User: What surface does this minibinder cover on its target, the bacterial UPF0251 protein SAMN05660835_01433?

Target: MRGRWRRRFIEYKPQIKCFKPCGVPFNELHVNVLLHDELEALRLADYEGLYQEECAQRMNISRTTFGRTIESARKKVTDCLLYGKALVIEEGGDTNESGNTNQ

Starting binder: SSISWRSLSPKHKKRFARIAAQYEIEEASGKGLDEISRIVMAAALRWIFKTMKSEEEKEEFERLFEEELAKLRASS

Predicted complex (target, then binder):
Amino acid sequence: MRGRWRRRFIEYKPQIKCFKPCGVPFNELHVNVLLHDELEALRLADYEGLYQEECAQRMNISRTTFGRTIESARKKVTDCLLYGKALVIEEGGDTNESGNTNQ
Amino acid sequence: SSISWRSLSPKHKKRFARIAAQYEIEEASGKGLDEISRIVMAAALRWIFKTMKSEEEKEEFERLFEEELAKLRASS
Repeated sequence: MRGRWRRRFIEYKPQIKCFKPCGVPFNELHVNVLLHDELEALRLADYEGLYQEECAQRMNISRTTFGRTIESARKKVTDCLLYGKALVIEEGGDTNESGNTNQ
Repeated sequence: SSISWRSLSPKHKKRFARIAAQYEIEEASGKGLDEISRIVMAAALRWIFKTMKSEEEKEEFERLFEEELAKLRASS
């Protein structure tokens, strides 16, 4: 039970997670896709409350890249909650990097 | 464009206030949301709260929040 939060987060990577309004079928909803790095940015900055410089360091990205990432993440999440859209968490965000789709 | 308290329609301000009231009740219950839901809720709440610049905006939110909280408590 202790670590359920961390266990849930770790187990998350291979599966699609969806947040949507209750009582509305998924096929009737507009969808925002939250990327893997966008979820991590939200966790560090808005849930854990870390300053942007530390967040960027822990993610191994520049402060400018973190700024774009967290701005995009916050807009998507807020938009879904306020306007009744589905928020779909991207799975395997790194799959395209190790996949055969480019290069 | 940016989402801010000032830019929300009356309907969406009320929805935000209801979301905040629901979150307050869920946290008080001790049962809590799952961790991903908490991350999502915390992000949206902190983002919108940060956009309230004037006392009028804060008072408007407080009034809506108390109204929605009362409705939720009456329906339980």

Model: It covers a largely hydrophobic patch formed by helices and neighboring strands, with charged residues around the rim. The binder's second helix lies across target F19, L39, L42, V77 and L81, while its first helix and N-terminal loop reach target L82 and Y83. All structures and binding effects here are computed, and only experiments could confirm them.

User: What does the binder mutation R46W do?

Model: Binder R46, in the second helix, rests against target D46 and hydrogen bonds to its backbone. The variant ranks worse than the starting design, which remains the current lead. No reliable pose emerges, though losing that hydrogen bond is a plausible cost.

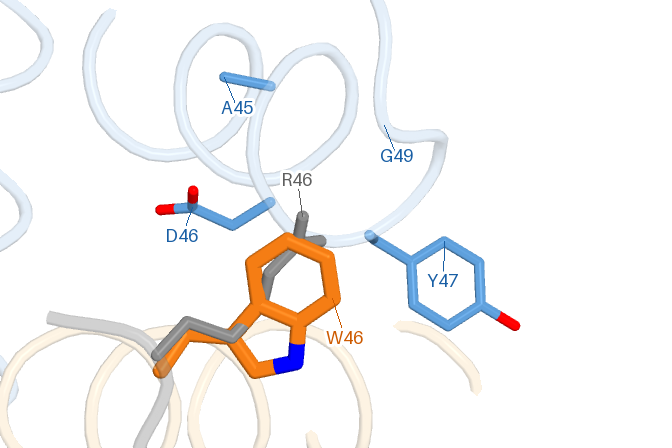
R46W is shown with the old side chain gray, the new one orange, and target A45, D46, Y47 and G49 blue. Dashes in these pictures mark polar contacts in a single prediction; some don't hold up in repeat predictions, and the text doesn't count them.

User: How about S37Y?

Model: Binder S37, early in the second helix, touches target F19. The mutation is predicted to strengthen binding greatly, and this variant becomes the current lead. Tyrosine meets the same phenylalanine, probably covering far more of its ring than a small, polar serine can.

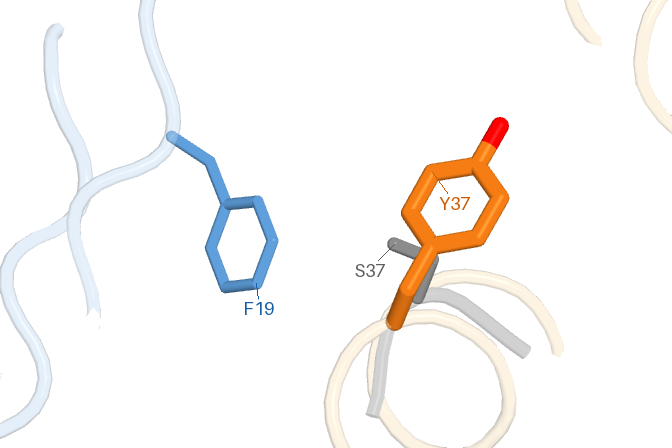
S37Y appears beside target F19.

User: And A43K?

Model: Binder A43, midway along that helix, sits against target L42 and D46. This variant scores far below the current lead and cannot be placed with confidence. Lysine probably lacks room here, despite the nearby acid.

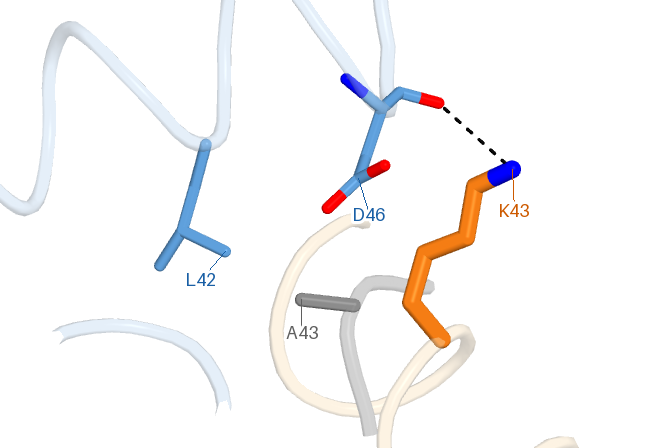
A43K is shown with target L42 and D46.

User: What happens next door, with A42Y?

Model: Binder A42 only grazes target D46 and Y47. The ranking is about unchanged, so alanine stays. Tyrosine makes fuller contact with both, and binder R38 gains a hydrogen bond to target Y47, but binder R46 loses its packing against target D46. These changes may cancel.

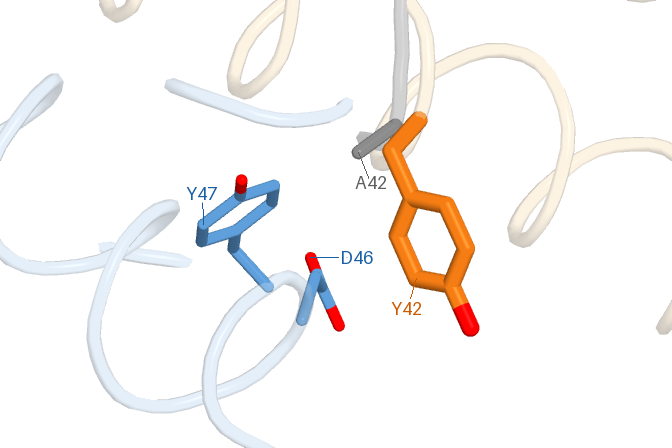
A42Y appears with target D46 and Y47.

User: What about I3F, in the N-terminal loop?

Model: Binder I3 touches target T78, D79, L82 and Y83. The variant underperforms the current lead in silico. Phenylalanine loses target D79, and binder A44 loses target L81, although binder R46 gains a salt bridge to target D46. The ring may disturb how the binder settles.

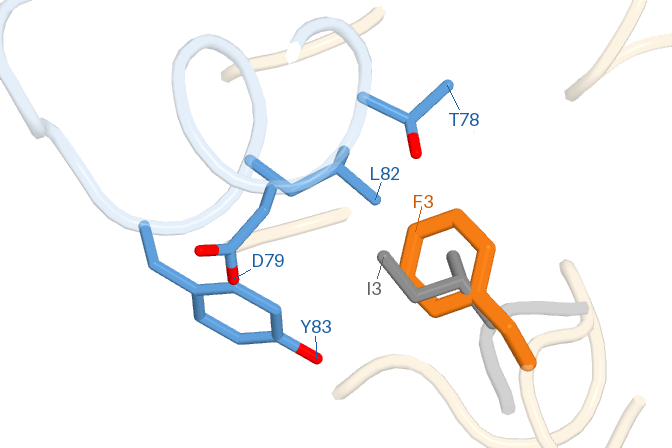
I3F is shown among target T78, D79, L82 and Y83.

User: How does I36F+A42K fare?

Model: Binder I36, near the start of the second helix, nestles among target Y12, K17, F19, L39 and I89, while binder A42 skims the rim. The modelled interaction gets much weaker. Phenylalanine loses target Y12 and K17, and lysine touches target Y47. The ring may fit poorly, but this pair cannot separate the two effects.

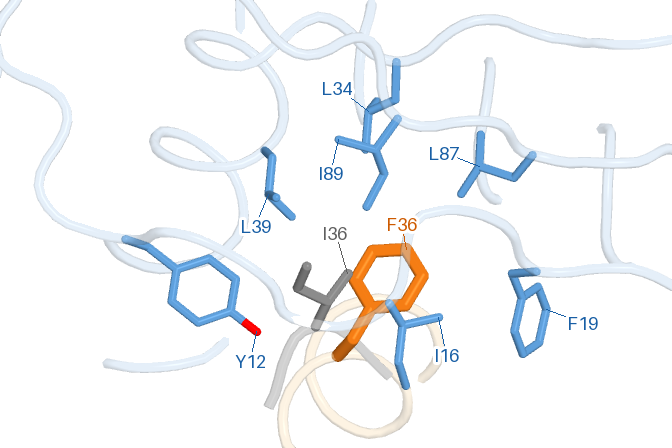
I36F appears with target residues including Y12, F19, L39 and I89.

User: And W47Y?

Model: Binder W47, in the second helix, lies against target R74 and T78. The variant outperforms the current lead in silico and replaces it. Tyrosine keeps the same partners, so the contacts do not explain the gain; perhaps its smaller ring suits this polar edge.

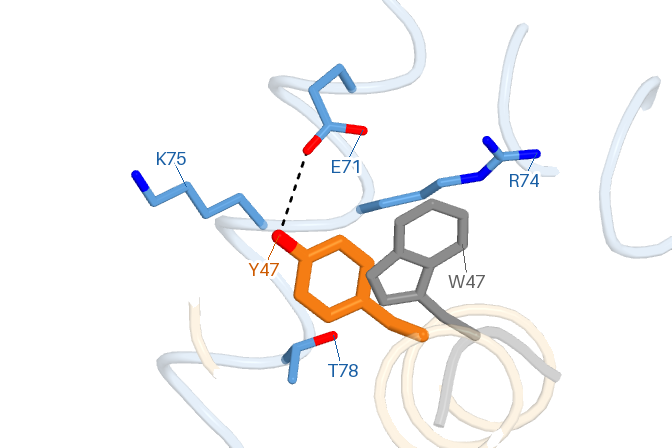
W47Y is shown with target E71, R74, K75 and T78.

User: What does V40M do?

Model: Binder V40, in the second helix, contacts target V77 and L87. The mutation is predicted to weaken binding. Methionine keeps both and reaches target F19, but binder Y37 loses its contact with that ring. The longer side chain may displace a useful neighbor.

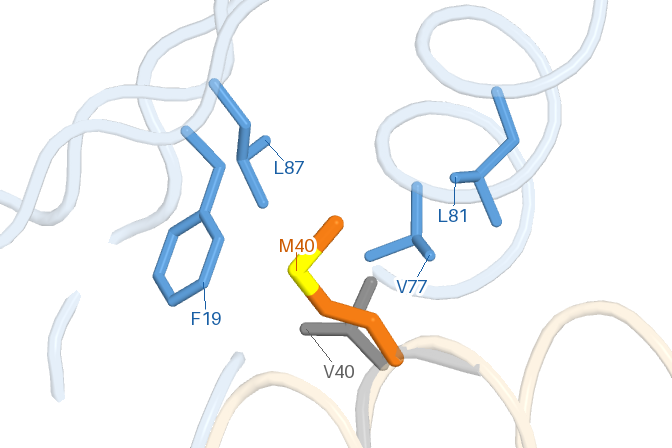
V40M appears among target F19, V77, L81 and L87.

User: How about D34L+A44Q?

Model: Binder D34, in the loop between the helices, forms a salt bridge with target K17, and binder A44, in the second helix, touches target V77 and L81. The pair ranks far worse than the current lead, with no dependable pose. Removing the salt bridge, burying a polar amide, or both could be responsible.

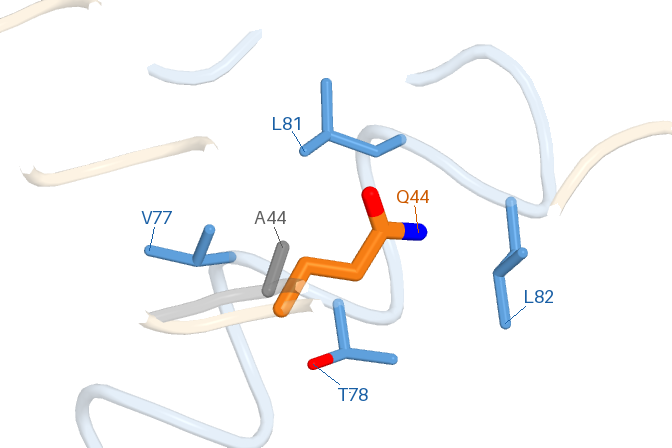
A44Q is shown with target V77, T78, L81 and L82.

User: And A42N?

Model: In the current lead, binder A42 just brushes target D46. The variant scores about level and is not kept. Asparagine touches target Y47, while binder A43 and R46 lose their packing against target D46, possibly another even trade.

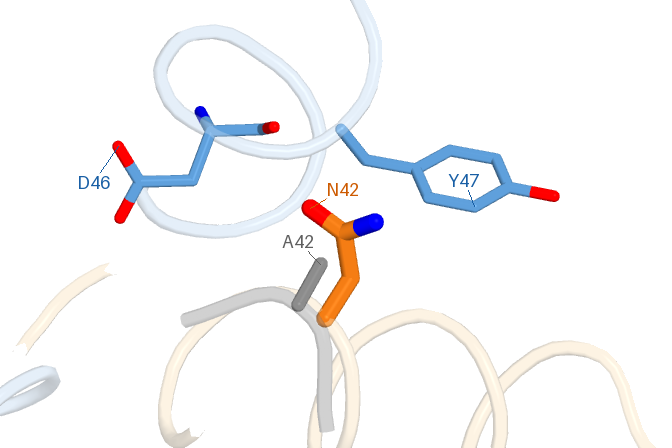
A42N appears beside target D46 and Y47.

User: What comes of I19K+A44F?

Model: Binder I19, in the first helix, touches target L81, and binder A44 touches target V77 and L81. The variant scores above the current lead, so both mutations carry forward. Lysine still meets target L81, and phenylalanine spans target T78, L81 and L82, although binder F16, V40 and M41 lose contacts. Broader hydrophobic coverage from position 44 could explain the gain, but neither mutation can take the credit alone.

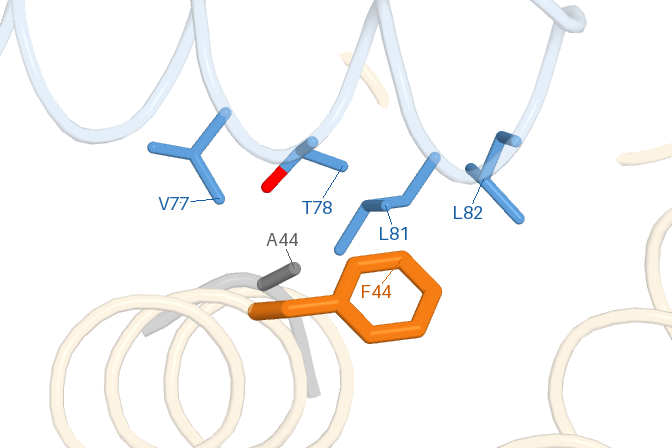
A44F is shown against target V77, T78, L81 and L82.

User: What about S4T?

Model: Binder S4, in the N-terminal loop, has no consistent contact with the target. Predicted binding is essentially unchanged, and serine stays. Threonine finds no steady partner either, which probably explains the indifference.

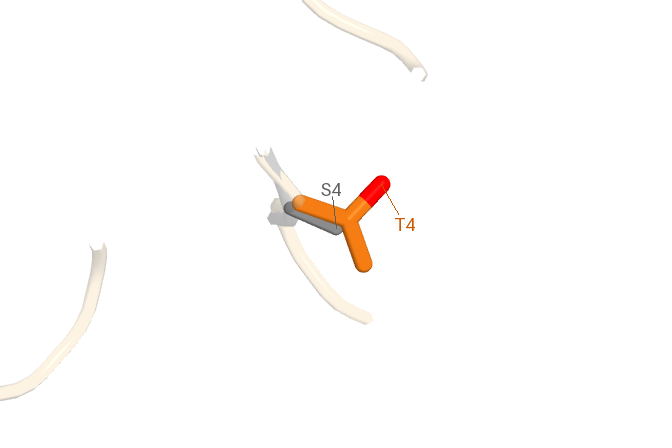
S4T is shown with no target residue near enough to draw.

User: What does I36F do by itself?

Model: Binder I36 now touches target K17, F19 and L39. The variant ranks worse than the current lead. Phenylalanine trades target F19 for I89, suggesting that a flat, bulky ring fits this spot less well than branched isoleucine.

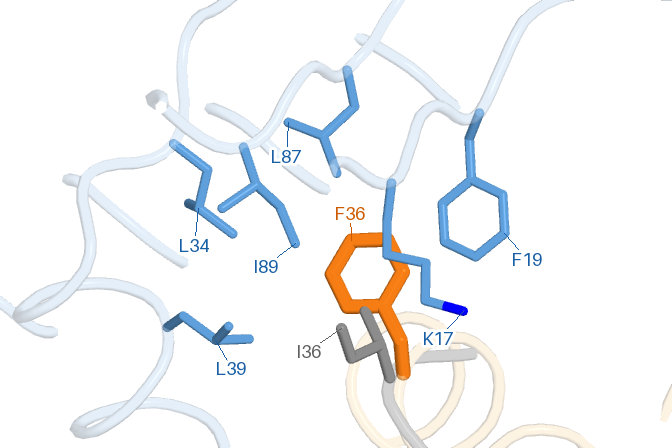
I36F appears with target residues including K17, F19, L39 and I89.

User: And I48M?

Model: Binder I48, farther along the second helix, rests on target T78. The modelled interaction holds about steady, and the current lead stands. Methionine makes the same contact, so either hydrophobic side chain seems adequate.

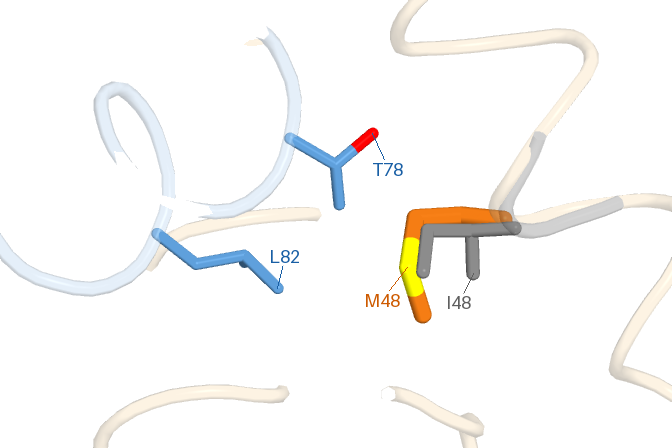
I48M is shown beside target T78 and L82.

User: How does A43Y fare?

Model: Binder A43 still sits against target L42 and D46. The variant underperforms by a wide margin in silico, and its placement is uncertain. As with lysine, the likely problem is too much bulk in a tight space.

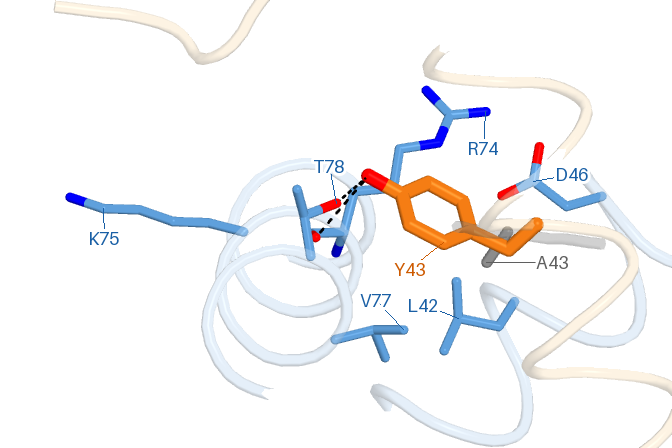
A43Y appears with target residues including L42, D46, R74 and V77.

User: What about S2N+I36F?

Model: Binder S2, in the N-terminal loop, grazes target K75, and binder I36 contacts target K17, F19 and L39. The pair scores below the current lead. Asparagine remains just as peripheral, while phenylalanine exchanges target K17 and F19 for C18 and I89. I36F is the likelier cause, given its result alone.

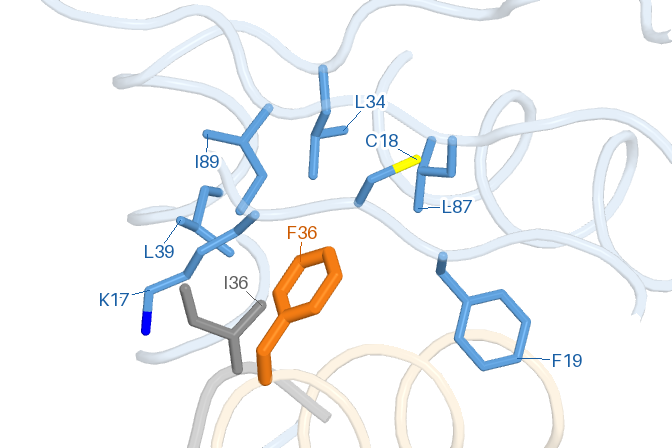
I36F is shown with target residues including K17, C18, F19, L39 and I89.

User: And G32P+I36F?

Model: Binder G32, in the connecting loop, has no stable target partner, and binder I36 again starts against target K17, F19 and L39. The pair is predicted to weaken binding. Proline makes no steady contact, while phenylalanine keeps those partners and adds target C18 and I89. Lost contacts therefore cannot explain every I36F result, and the ring's shape may matter more.

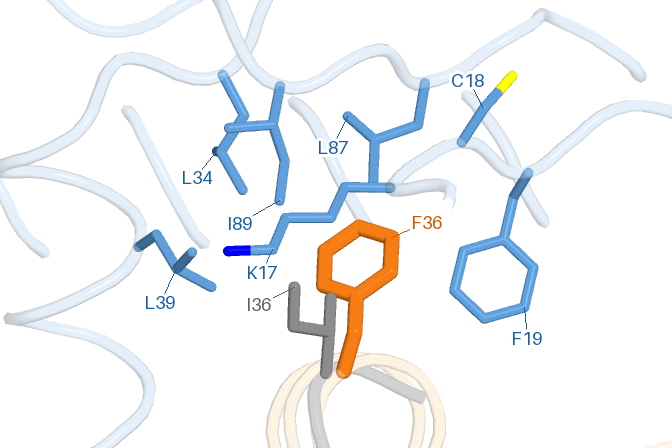
I36F appears among target residues including K17, C18, F19, L39 and I89.

User: What happens with I39K?

Model: Binder I39, in the second helix, is surrounded by target L39, L42, R43 and Y47. The modelled interaction gets far weaker, and no convincing pose emerges. Lysine would probably bury a positive charge among hydrophobic groups and close to target R43.

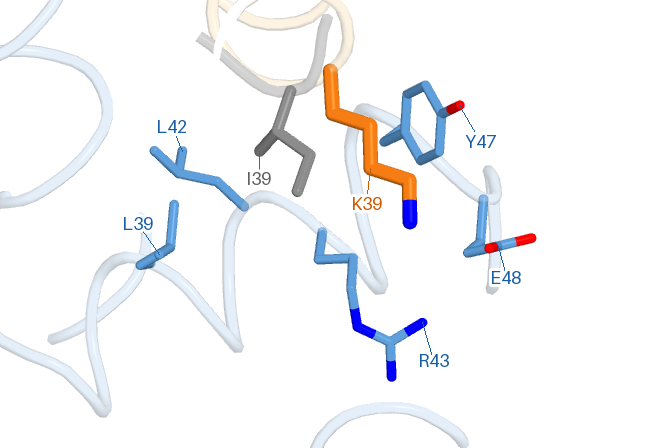
I39K is laid onto the earlier design's pose, with target L39, L42, R43, Y47 and E48.

User: How about F44L?

Model: Binder F44 covers target T78, L81 and L82. The variant ranks about even with the current lead, so phenylalanine stays. Leucine reaches the same residues, and binder F16, V40 and I48 gain hydrophobic contacts while binder A43 loses target D46. An aromatic ring seems unnecessary here.

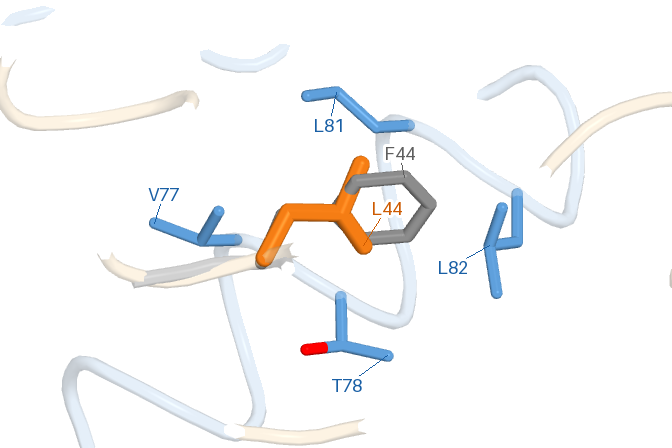
F44L is shown with target V77, T78, L81 and L82.

User: Which design is best overall?

Model: The one carrying I19K+S37Y+A44F+W47Y. It ranks far better than the start, and its interface is predicted with confidence.

Its sequence is: SSISWRSLSPKHKKRFARKAAQYEIEEASGKGLDEIYRIVMAAFLRYIFKTMKSEEEKEEFERLFEEELAKLRASS

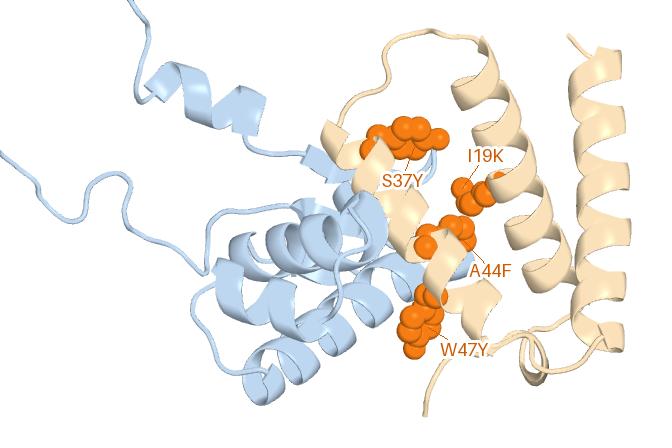
The final complex shows the target in pale blue and the binder in pale orange, with side chains that differ from the start as orange spheres.

User: So what does this target want from a binder?

Model: The predictions favor a second helix whose hydrophobic face matches the space available. On the binder, that means isoleucine at 36 and 39, valine at 40, and a small alanine at 43. Tyrosine at 37, against target F19, gives the clearest gain, and tyrosine is preferred to tryptophan at 47, beside target R74 and T78.

Binder position 44 takes phenylalanine or leucine over target L81 and L82, though the gain over alanine appears only together with I19K. Position 48 accepts isoleucine or methionine. Around the edges, the predictions favor keeping binder I3 near target T78 and Y83, and binder R46 paired with target D46. The mutations tried at binder positions 4 and 42 offer no gain.

The predictions disfavor bulk at binder position 43, lysine at 39, phenylalanine at 3 or 36, methionine at 40, tryptophan at 46, and the combination D34L+A44Q. A larger side chain seems to help only where the target has room for it.